Scientist: The target is the proteinase inhibitor I42 chagasin domain-containing protein from Paracoccaceae: MSGDILLSMGDAGGSVRVPAGGVVELRLPENPTTGYRWTLPPDSCTEMIEDRNAAPVDGAGVIAGVGAASERVFLFRLKGGAPLHLRLDLTRAWEEGAPPESRFEIELVPQ

The starting antibody Fv, numbered sequentially along each chain, is: VH: QVQLQQSGADLVRPGASVKLSCTASGFSVKDLPIHWVKQRPEQGLEWIGRINLYIDEIKYAPKFQDKATLTADTSSNTAYLQLSSLTSEDTAVYYCGRIQPPDSWGQGTTLTVSS VL: DIVMTQSQKLMSTSVGDRVSITCKASQIVDDRLAWYQQKPGQSPKPLIYLTDVRHTGVPDRFTGSGSGTDFTLTINNVQSDDLADYFCLQDKQTPLTFGAGTKLELK

In silico complex, binder last:
């Protein structure tokens, strides 16, 4: 399943309108062997459809990186009609309370 | 609170170069892009470019490709606009700011290029 | 480059009036249209983005509308504090481009 809107690292700090009933596909760099994982807060106004790792695909359609999934994929639908400020933190589960290694933020505006 | 503090007014001679600074607080320049905009009296706003260290990307408007150089220093949380081969056409107010989505802009730096 | 045209350079109004400022893009920019307010000696302040989303702290009397290439900023119940220059901006594609501005003044 793929989303109606594709978002990546380059969309960080931006604002995007999401069509009514639209599905958002968010792809972020994540190397599971480092232990760093993206966390989407559980109280967000989203309906999660998929949460998985995948190999990234470059602009030429070639899979980057052999032997490791290097991209986290979140597939979700917005709930409610108000703008949502989405914030994901890149952290290690065993370092609870540590500052995040990276942060992804975006504003999603329902139609 | 997002804030952008720009360097003070500068008076320079034609042919020189200048480097204008923009120090961010409330966010890190490594995480979010900084845009630069030129404003001349009686003229509109002209987008110079943006520096996006988050994805290692710098974009310039074609008009400024050979005039402007954007850099940033993450340790001081400061973005820089360097302008080269200055002429009277470079006399303007220069802003740094967050544009996508819009947020705070700096207070502006007045550059005067005069013989 | 996408040319942003604000055909009204100067508009005179009275407190309490309703004013509409227009902006036209030379190409489709979808909803990627913002409005800025600038007063003399100040940096531009964001008012509206994504065509109709008000920036934090912007009063309800400012509304944005339009789509594709034709956009409008409407100011209801104009206040003396609203006297300023107003610029549109497209951020659909680089280079980002601004309209030339519309100055709003009191009669």
């Amino acid at each position: 399943m793929s989303g109606d809107i594709l978002l990546s690292m380059g969309d960080a700090g931006g604002s995007v309108r999401v069509p009514a009933g639209g599905v958002v596909e968010l792809r972020l760099p994540e190397n599971p062997t480092t232990g760093y994982r993206w966390t989407l807060p559980p109280d967000s106004c989203t309906e999660m459809i998929e949460d998985r790792n995948a190999a990234p695909v470059d602009g030429a359609g070639v899979i980057a990186g052999v032997g490791a999934a290097s991209e986290r994929v979140f597939l979700f639908r917005l709930k409610g009609g108000a703008p949502l400020h989405l914030r994901l933190d890149l952290t290690r589960a065993w370092e609870e309370g540590a500052p995040p290694e990276s942060r992804f933020e975006i504003e999603l505006v329902p139609q | 609170q997002v804030q952008l503090q720009q360097s003070g007014a500068d008076l320079v001679r034609p042919g020189a170069s200048v480097k204008l600074s923009c120090t961010a607080s409330g966010f890190s320049v490594k995480d979010l892009p900084i845009h630069w905009v030129k404003q001349r009296p009686e003229q509109g706003l002209e987008w110079i470019g943006r520096i996006n260290l988050y994805i290692d990307e710098i974009k310039y408007a074609p008009k400024f490709q050979d005039k402007a150089t954007l850099t940033a220093d993450t340790s001081s949380n400061t973005a820089y606009l360097q302008l080269s081969s200055l002429t009277s056409e470079d006399t303007a107010v220069y802003y740094c700011g967050r544009i996508q989505p819009p947020d705070s802009w700096g207070q502006g730096t007045t550059l005067t290029v005069s013989s | 480059d996408i040319v942003m045209t604000q055909s009204q350079k100067l508009m005179s109004t009275s407190v309490g009036d309703r004013v509409s400022i227009t902006c036209k893009a030379s190409q489709i920019v979808d909803d990627r249209l913002a409005w800025y307010q600038q007063k003399p000696g100040q940096s531009p302040k964001p008012l509206i983005y994504l065509t109709d989303v008000r920036h934090t702290g912007v009063p309800d009397r400012f509304t944005g509308s339009g789509s594709g290439t034709d956009f409008t900023l409407t100011i209801n119940n104009v206040q003396s504090d609203d006297l300023a220059d107003y610029f549109c901006l497209q951020d659909k594609q680089t280079p980002l481009t601004f309209g030339a501005g519309t100055k709003l003044e009191l009669k």

Colleague: Every structure and outcome here is a model's prediction, not an experimental measurement.

Scientist: Heavy-chain P101, in CDR-H3, rests against target G14 and S15. What does P101L do?

Colleague: It is expected to enhance affinity and becomes the working design. Leucine reaches target E107, while heavy-chain L32 and Q100 pick up target A12 and G14. Replacing the rigid proline may let the loop settle more closely.

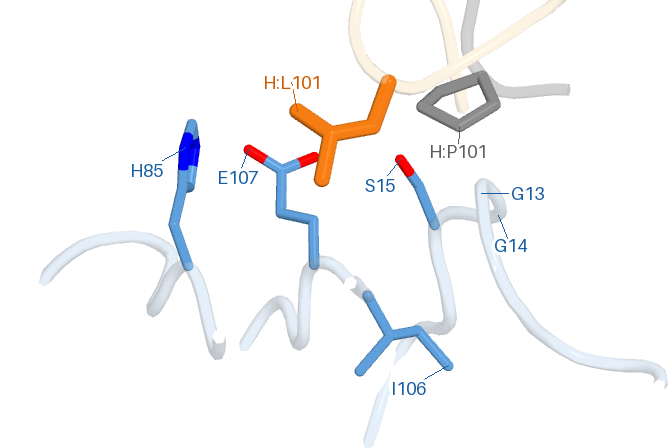
Heavy-chain P101L near target G13, G14, S15, H85, I106 and E107, with the old side chain gray, the new orange and target residues blue. The close-ups each come from a single predicted structure, whose polar contacts are dashed; only those that persist from model to model count as bonds in the text.

Scientist: Heavy-chain P33, in CDR-H1, only grazes target A12. What about P33S?

Colleague: It scores about level, so proline stays. Serine makes no lasting contact, and gains and losses elsewhere may cancel.

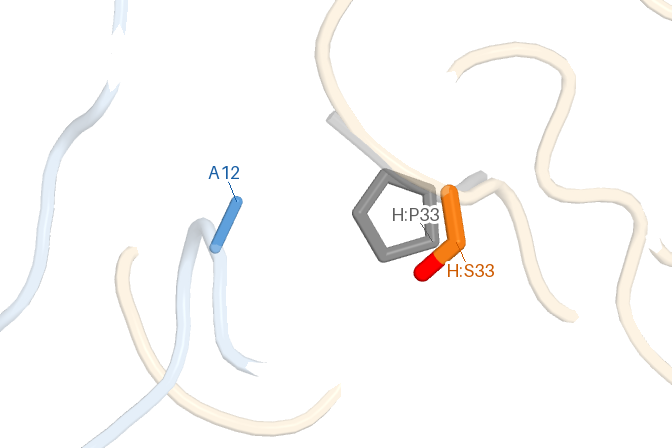
Heavy-chain P33S with target A12.

Scientist: Light-chain D31, in CDR-L1, forms a salt bridge with target R17. And D31E?

Colleague: The prediction hardly moves, and aspartate remains. Glutamate keeps the bridge and adds packing against R17, so either acid seems to serve.

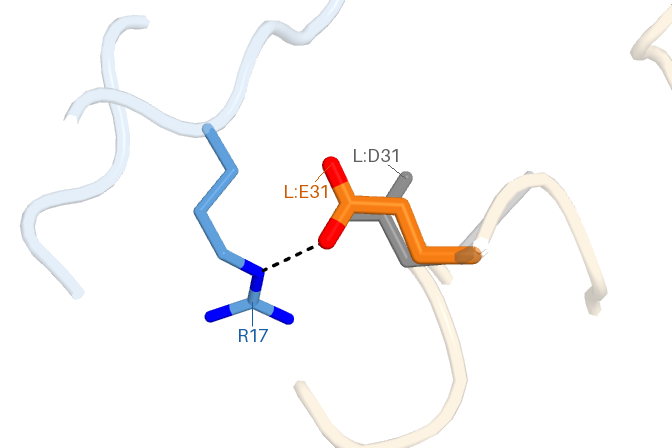
Light-chain D31E with target R17.

Scientist: Heavy-chain Q100, in CDR-H3, lies against target G14 and hydrogen-bonds to the S15 backbone. How does Q100H fare?

Colleague: It comes out even and is not kept. Histidine retains only the G14 contact, but extra packing by heavy-chain L101 may compensate.

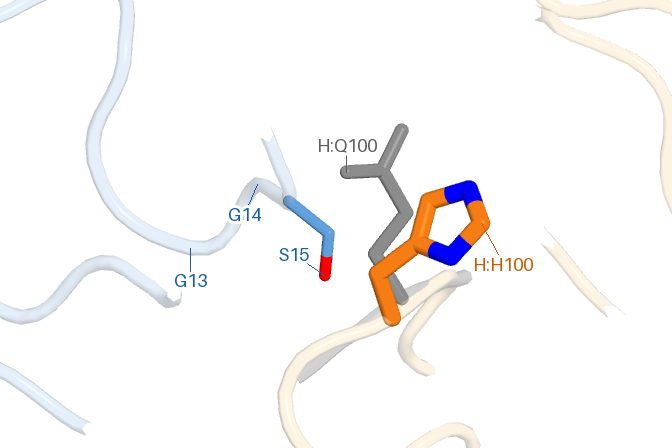
Heavy-chain Q100H with target G13, G14 and S15.

Scientist: Light-chain L50, in CDR-L2, packs against target S15 and V109, and its backbone bonds to R17. What happens with L50Q?

Colleague: It scores far below the working design. Glutamine hydrogen-bonds to S15 but loses V109, and light-chain R32 loses its bond to the S15 backbone. New polar bonds apparently cannot replace leucine's hydrophobic fit.

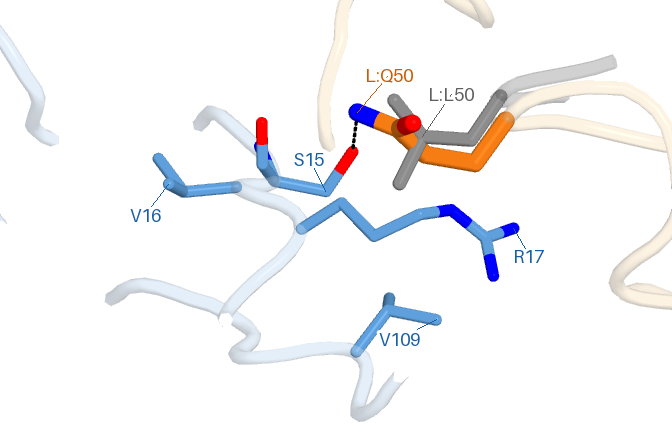
Light-chain L50Q with target S15, V16, R17 and V109.

Scientist: Heavy-chain D31, in CDR-H1, brushes target A12, S102 and R103. What comes of D31E?

Colleague: It comes out ahead in the prediction and joins the working design. Glutamate packs against R103 and hydrogen-bonds to its backbone, probably helped by its extra carbon of reach.

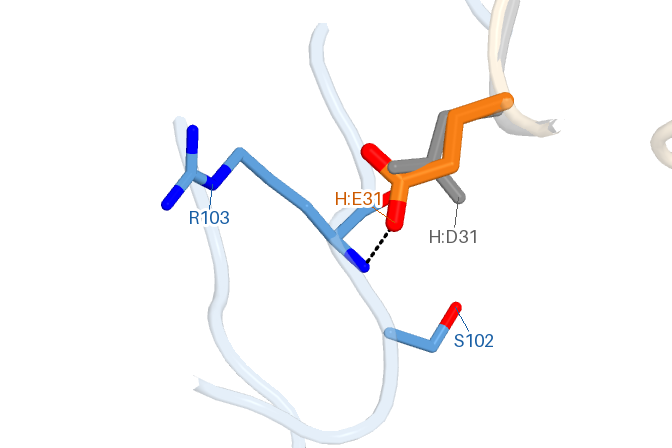
Heavy-chain D31E with target S102 and R103.

Scientist: Light-chain Y49, a framework residue, lies against target S15 and E107 and hydrogen-bonds to E107. What about Y49Q?

Colleague: That mutation is expected to reduce affinity. Glutamine hydrogen-bonds to both residues but loses the packing, which suggests the ring contributes.

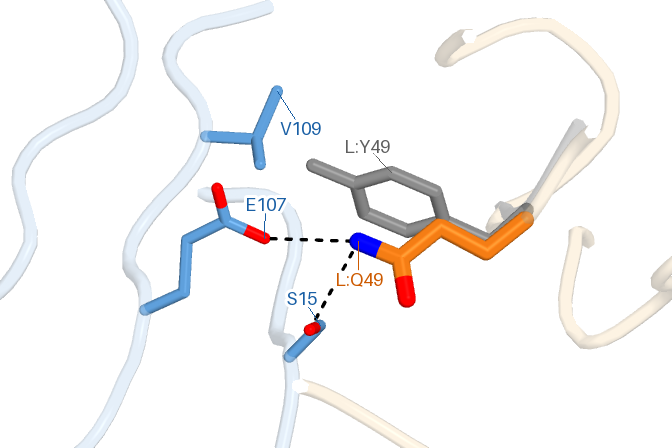
Light-chain Y49Q with target S15, E107 and V109.

Scientist: And light-chain Y49L, replacing the same contacts?

Colleague: It also falls behind in the prediction. Leucine only skims target S15 and E107 and cannot bond through its side chain, so hydrophobicity alone seems insufficient in this design.

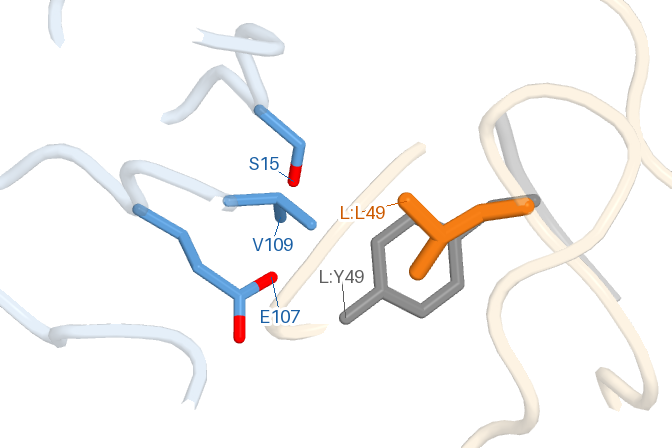
Light-chain Y49L with target S15, E107 and V109.

Scientist: Light-chain L50 now touches target V16 as well as S15, V109 and R17. How does L50M compare?

Colleague: It scores below the working design. Methionine packs along target S15, V16 and R17 and keeps the backbone bond but, like glutamine, misses V109. Leucine's branched shape probably suits that spot.

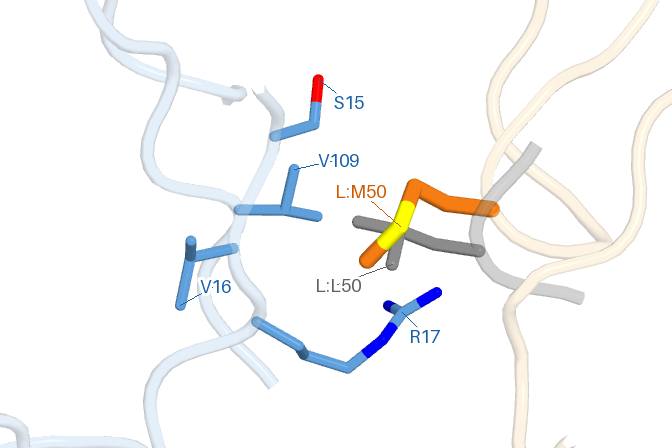
Light-chain L50M with target S15, V16, R17 and V109.

Scientist: Back at heavy-chain P33, with its faint contact to target A12, what does P33R do?

Colleague: Predicted affinity drops sharply. Arginine bonds to the A12 backbone, but heavy-chain L32, Q100 and L101 each lose a contact. Since serine is tolerated, arginine's bulk or charge may be disturbing its neighbors.

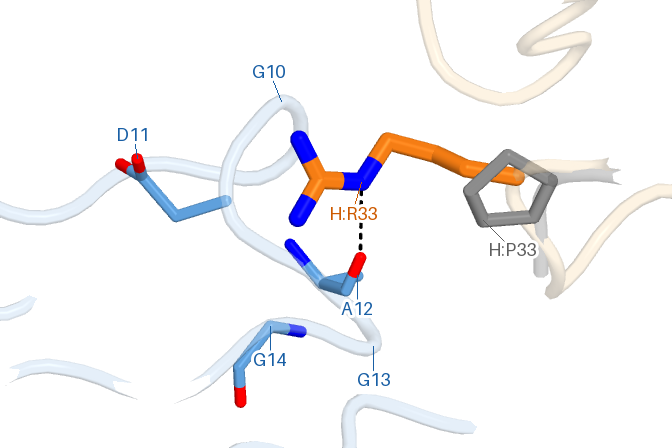
Heavy-chain P33R with target G10, D11, A12, G13 and G14.

Scientist: Light-chain D52, in CDR-L2, makes another salt bridge with target R17. What about D52Q?

Colleague: The design comes out behind in the prediction. Neutral glutamine scarcely reaches R17, so the charge pairing likely matters.

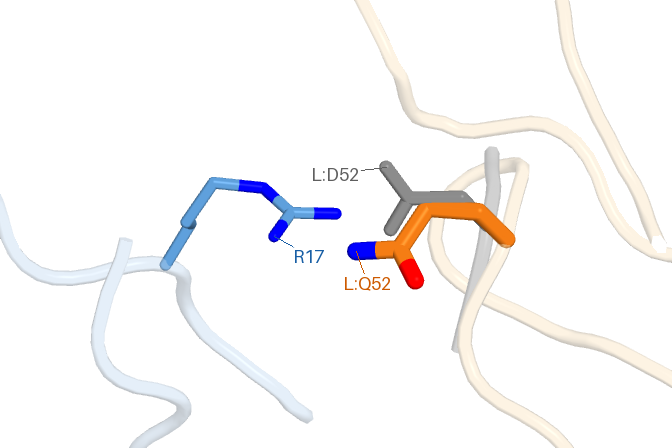
Light-chain D52Q with target R17.

Scientist: Heavy-chain P102, in CDR-H3, has no stable contact with the target. What happens with P102Y?

Colleague: It scores above the working design and is carried forward. Tyrosine packs against target H85 and E105 and hydrogen-bonds to R87 and E105, though heavy-chain L101 leaves target E107. A long ring with a polar tip seems well matched to these polar strand residues.

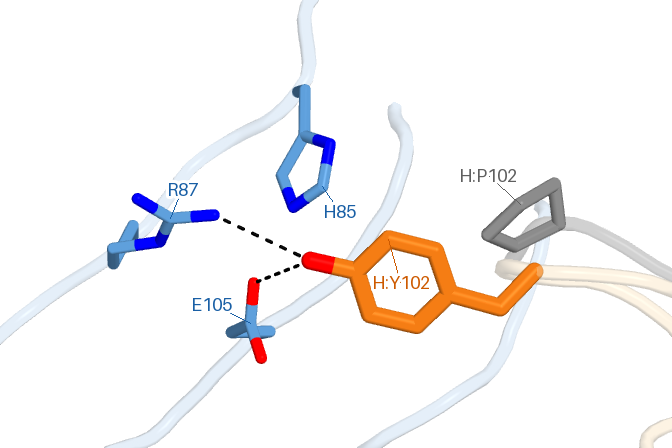
Heavy-chain P102Y with target H85, R87 and E105.

Scientist: Heavy-chain E31 packs against target R103 and bonds to its backbone. How does E31L fare?

Colleague: Expected affinity is about unchanged, and glutamate stays. Leucine makes only glancing contacts, and heavy-chain Y54 loses a bond to target S102. The contacts don't explain the tie, but glutamate's bond looks dispensable here.

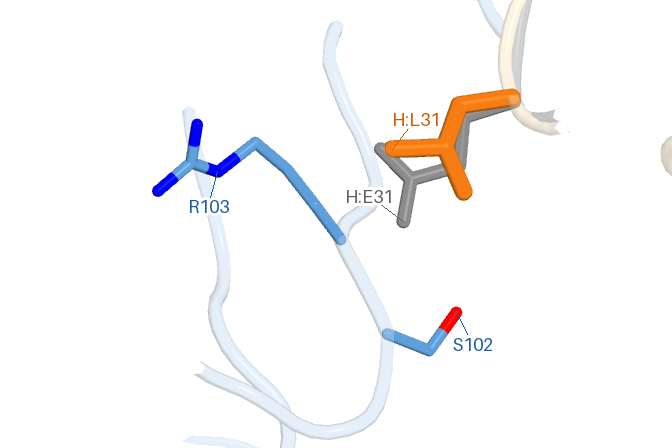
Heavy-chain E31L with target S102 and R103.

Scientist: Heavy-chain Q100 still meets target G14 and the S15 backbone. And Q100N?

Colleague: It scores roughly the same, so glutamine remains. Asparagine packs against G14 and S15 without the hydrogen bond. As with histidine, that bond appears optional.

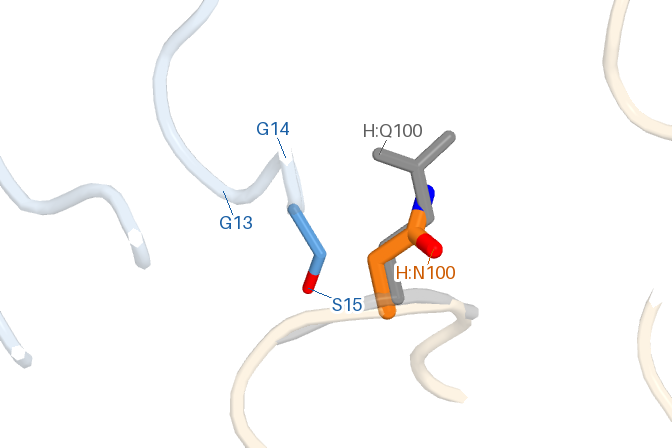
Heavy-chain Q100N with target G13, G14 and S15.

Scientist: Light-chain Y49 still contacts target S15 and E107. What does Y49L do with heavy-chain Y102 present?

Colleague: This time the prediction is about level, and tyrosine is retained. Leucine again only skims both residues, but the heavy-chain L101 backbone gains a bond to target S15. The changed CDR-H3 may cushion the loss.

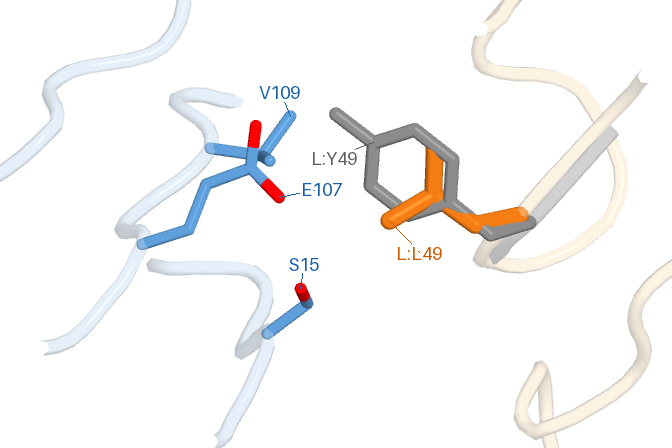
Light-chain Y49L with target S15, E107 and V109.

Scientist: Heavy-chain Y102 engages target H85, R87 and E105. What about Y102D?

Colleague: It is expected to reduce affinity. Aspartate just grazes H85, and heavy-chain R98 loses its bond to the target G13 backbone. The short acid probably lacks reach and may be repelled by E105.

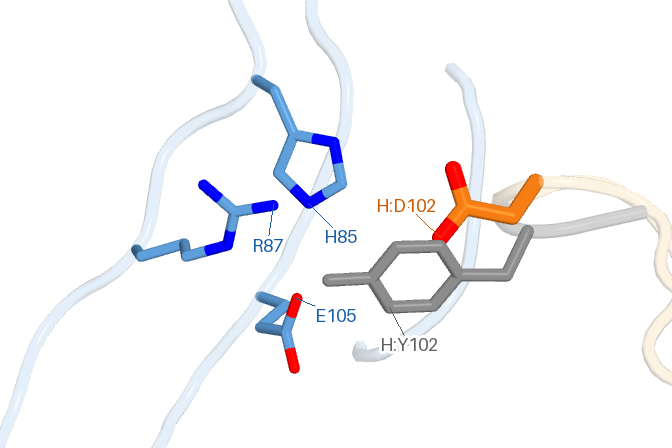
Heavy-chain Y102D with target H85, R87 and E105.

Scientist: What if light-chain Y49, against target S15 and E107, is changed by Y49A?

Colleague: That comes out far behind in the prediction. Alanine makes no lasting contact, and heavy-chain R98, L101 and Y102 each lose one. Given that leucine is tolerated in this design, bulk here may help support CDR-H3.

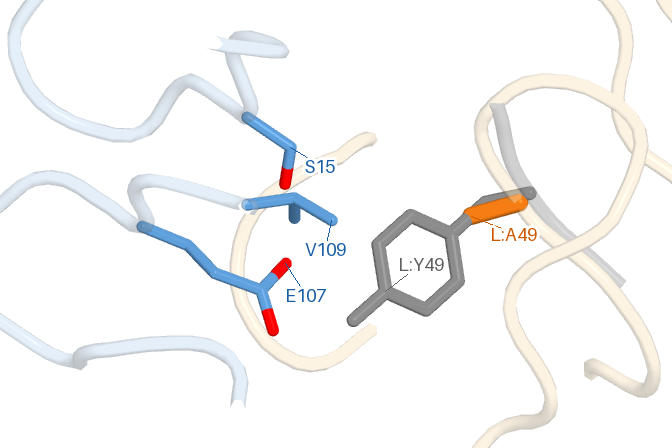
Light-chain Y49A with target S15, E107 and V109.

Scientist: Which design is best overall?

Colleague: The one combining heavy-chain P101L, D31E and P102Y. It scores far above the start, with a confidently predicted interface: VH: QVQLQQSGADLVRPGASVKLSCTASGFSVKELPIHWVKQRPEQGLEWIGRINLYIDEIKYAPKFQDKATLTADTSSNTAYLQLSSLTSEDTAVYYCGRIQLYDSWGQGTTLTVSS VL: DIVMTQSQKLMSTSVGDRVSITCKASQIVDDRLAWYQQKPGQSPKPLIYLTDVRHTGVPDRFTGSGSGTDFTLTINNVQSDDLADYFCLQDKQTPLTFGAGTKLELK

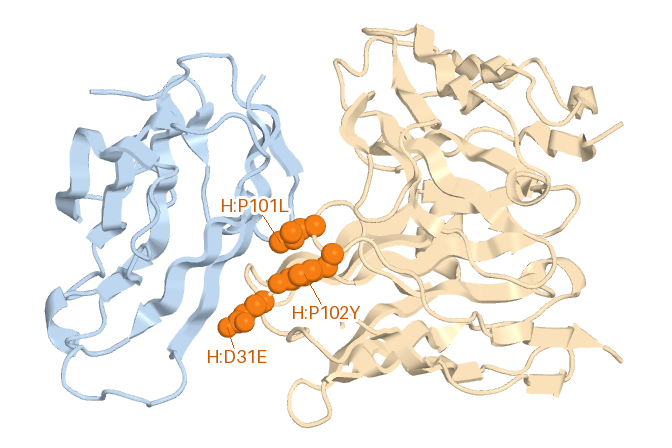
The final complex, with the target pale blue, the binder pale orange and side chains differing from the start as orange spheres.

Scientist: So what does this target want from a binder?

Colleague: The predictions favor leucine at heavy-chain 101, ending up against target G13, H85, E105 and I106, and tyrosine at heavy-chain 102, reaching target H85, R87 and E105. Glutamate at heavy-chain 31 beats aspartate beside target R103, though leucine matches it in the final background. Heavy-chain 100 accepts several polar side chains. Heavy-chain Y54 and I55 cover target M9 and its neighbors, but no mutation tests them.

On the light chain, the predictions favor acids at 31 and 52 around target R17, leucine at 50 against target V109, and a bulky residue at 49, most reliably tyrosine, beside target S15 and E107.

They argue against arginine at heavy-chain 33, aspartate at heavy-chain 102, alanine or glutamine at light-chain 49, glutamine or methionine at light-chain 50, and removing the charge at light-chain 52. A new hydrogen bond is not expected to help when it costs close packing.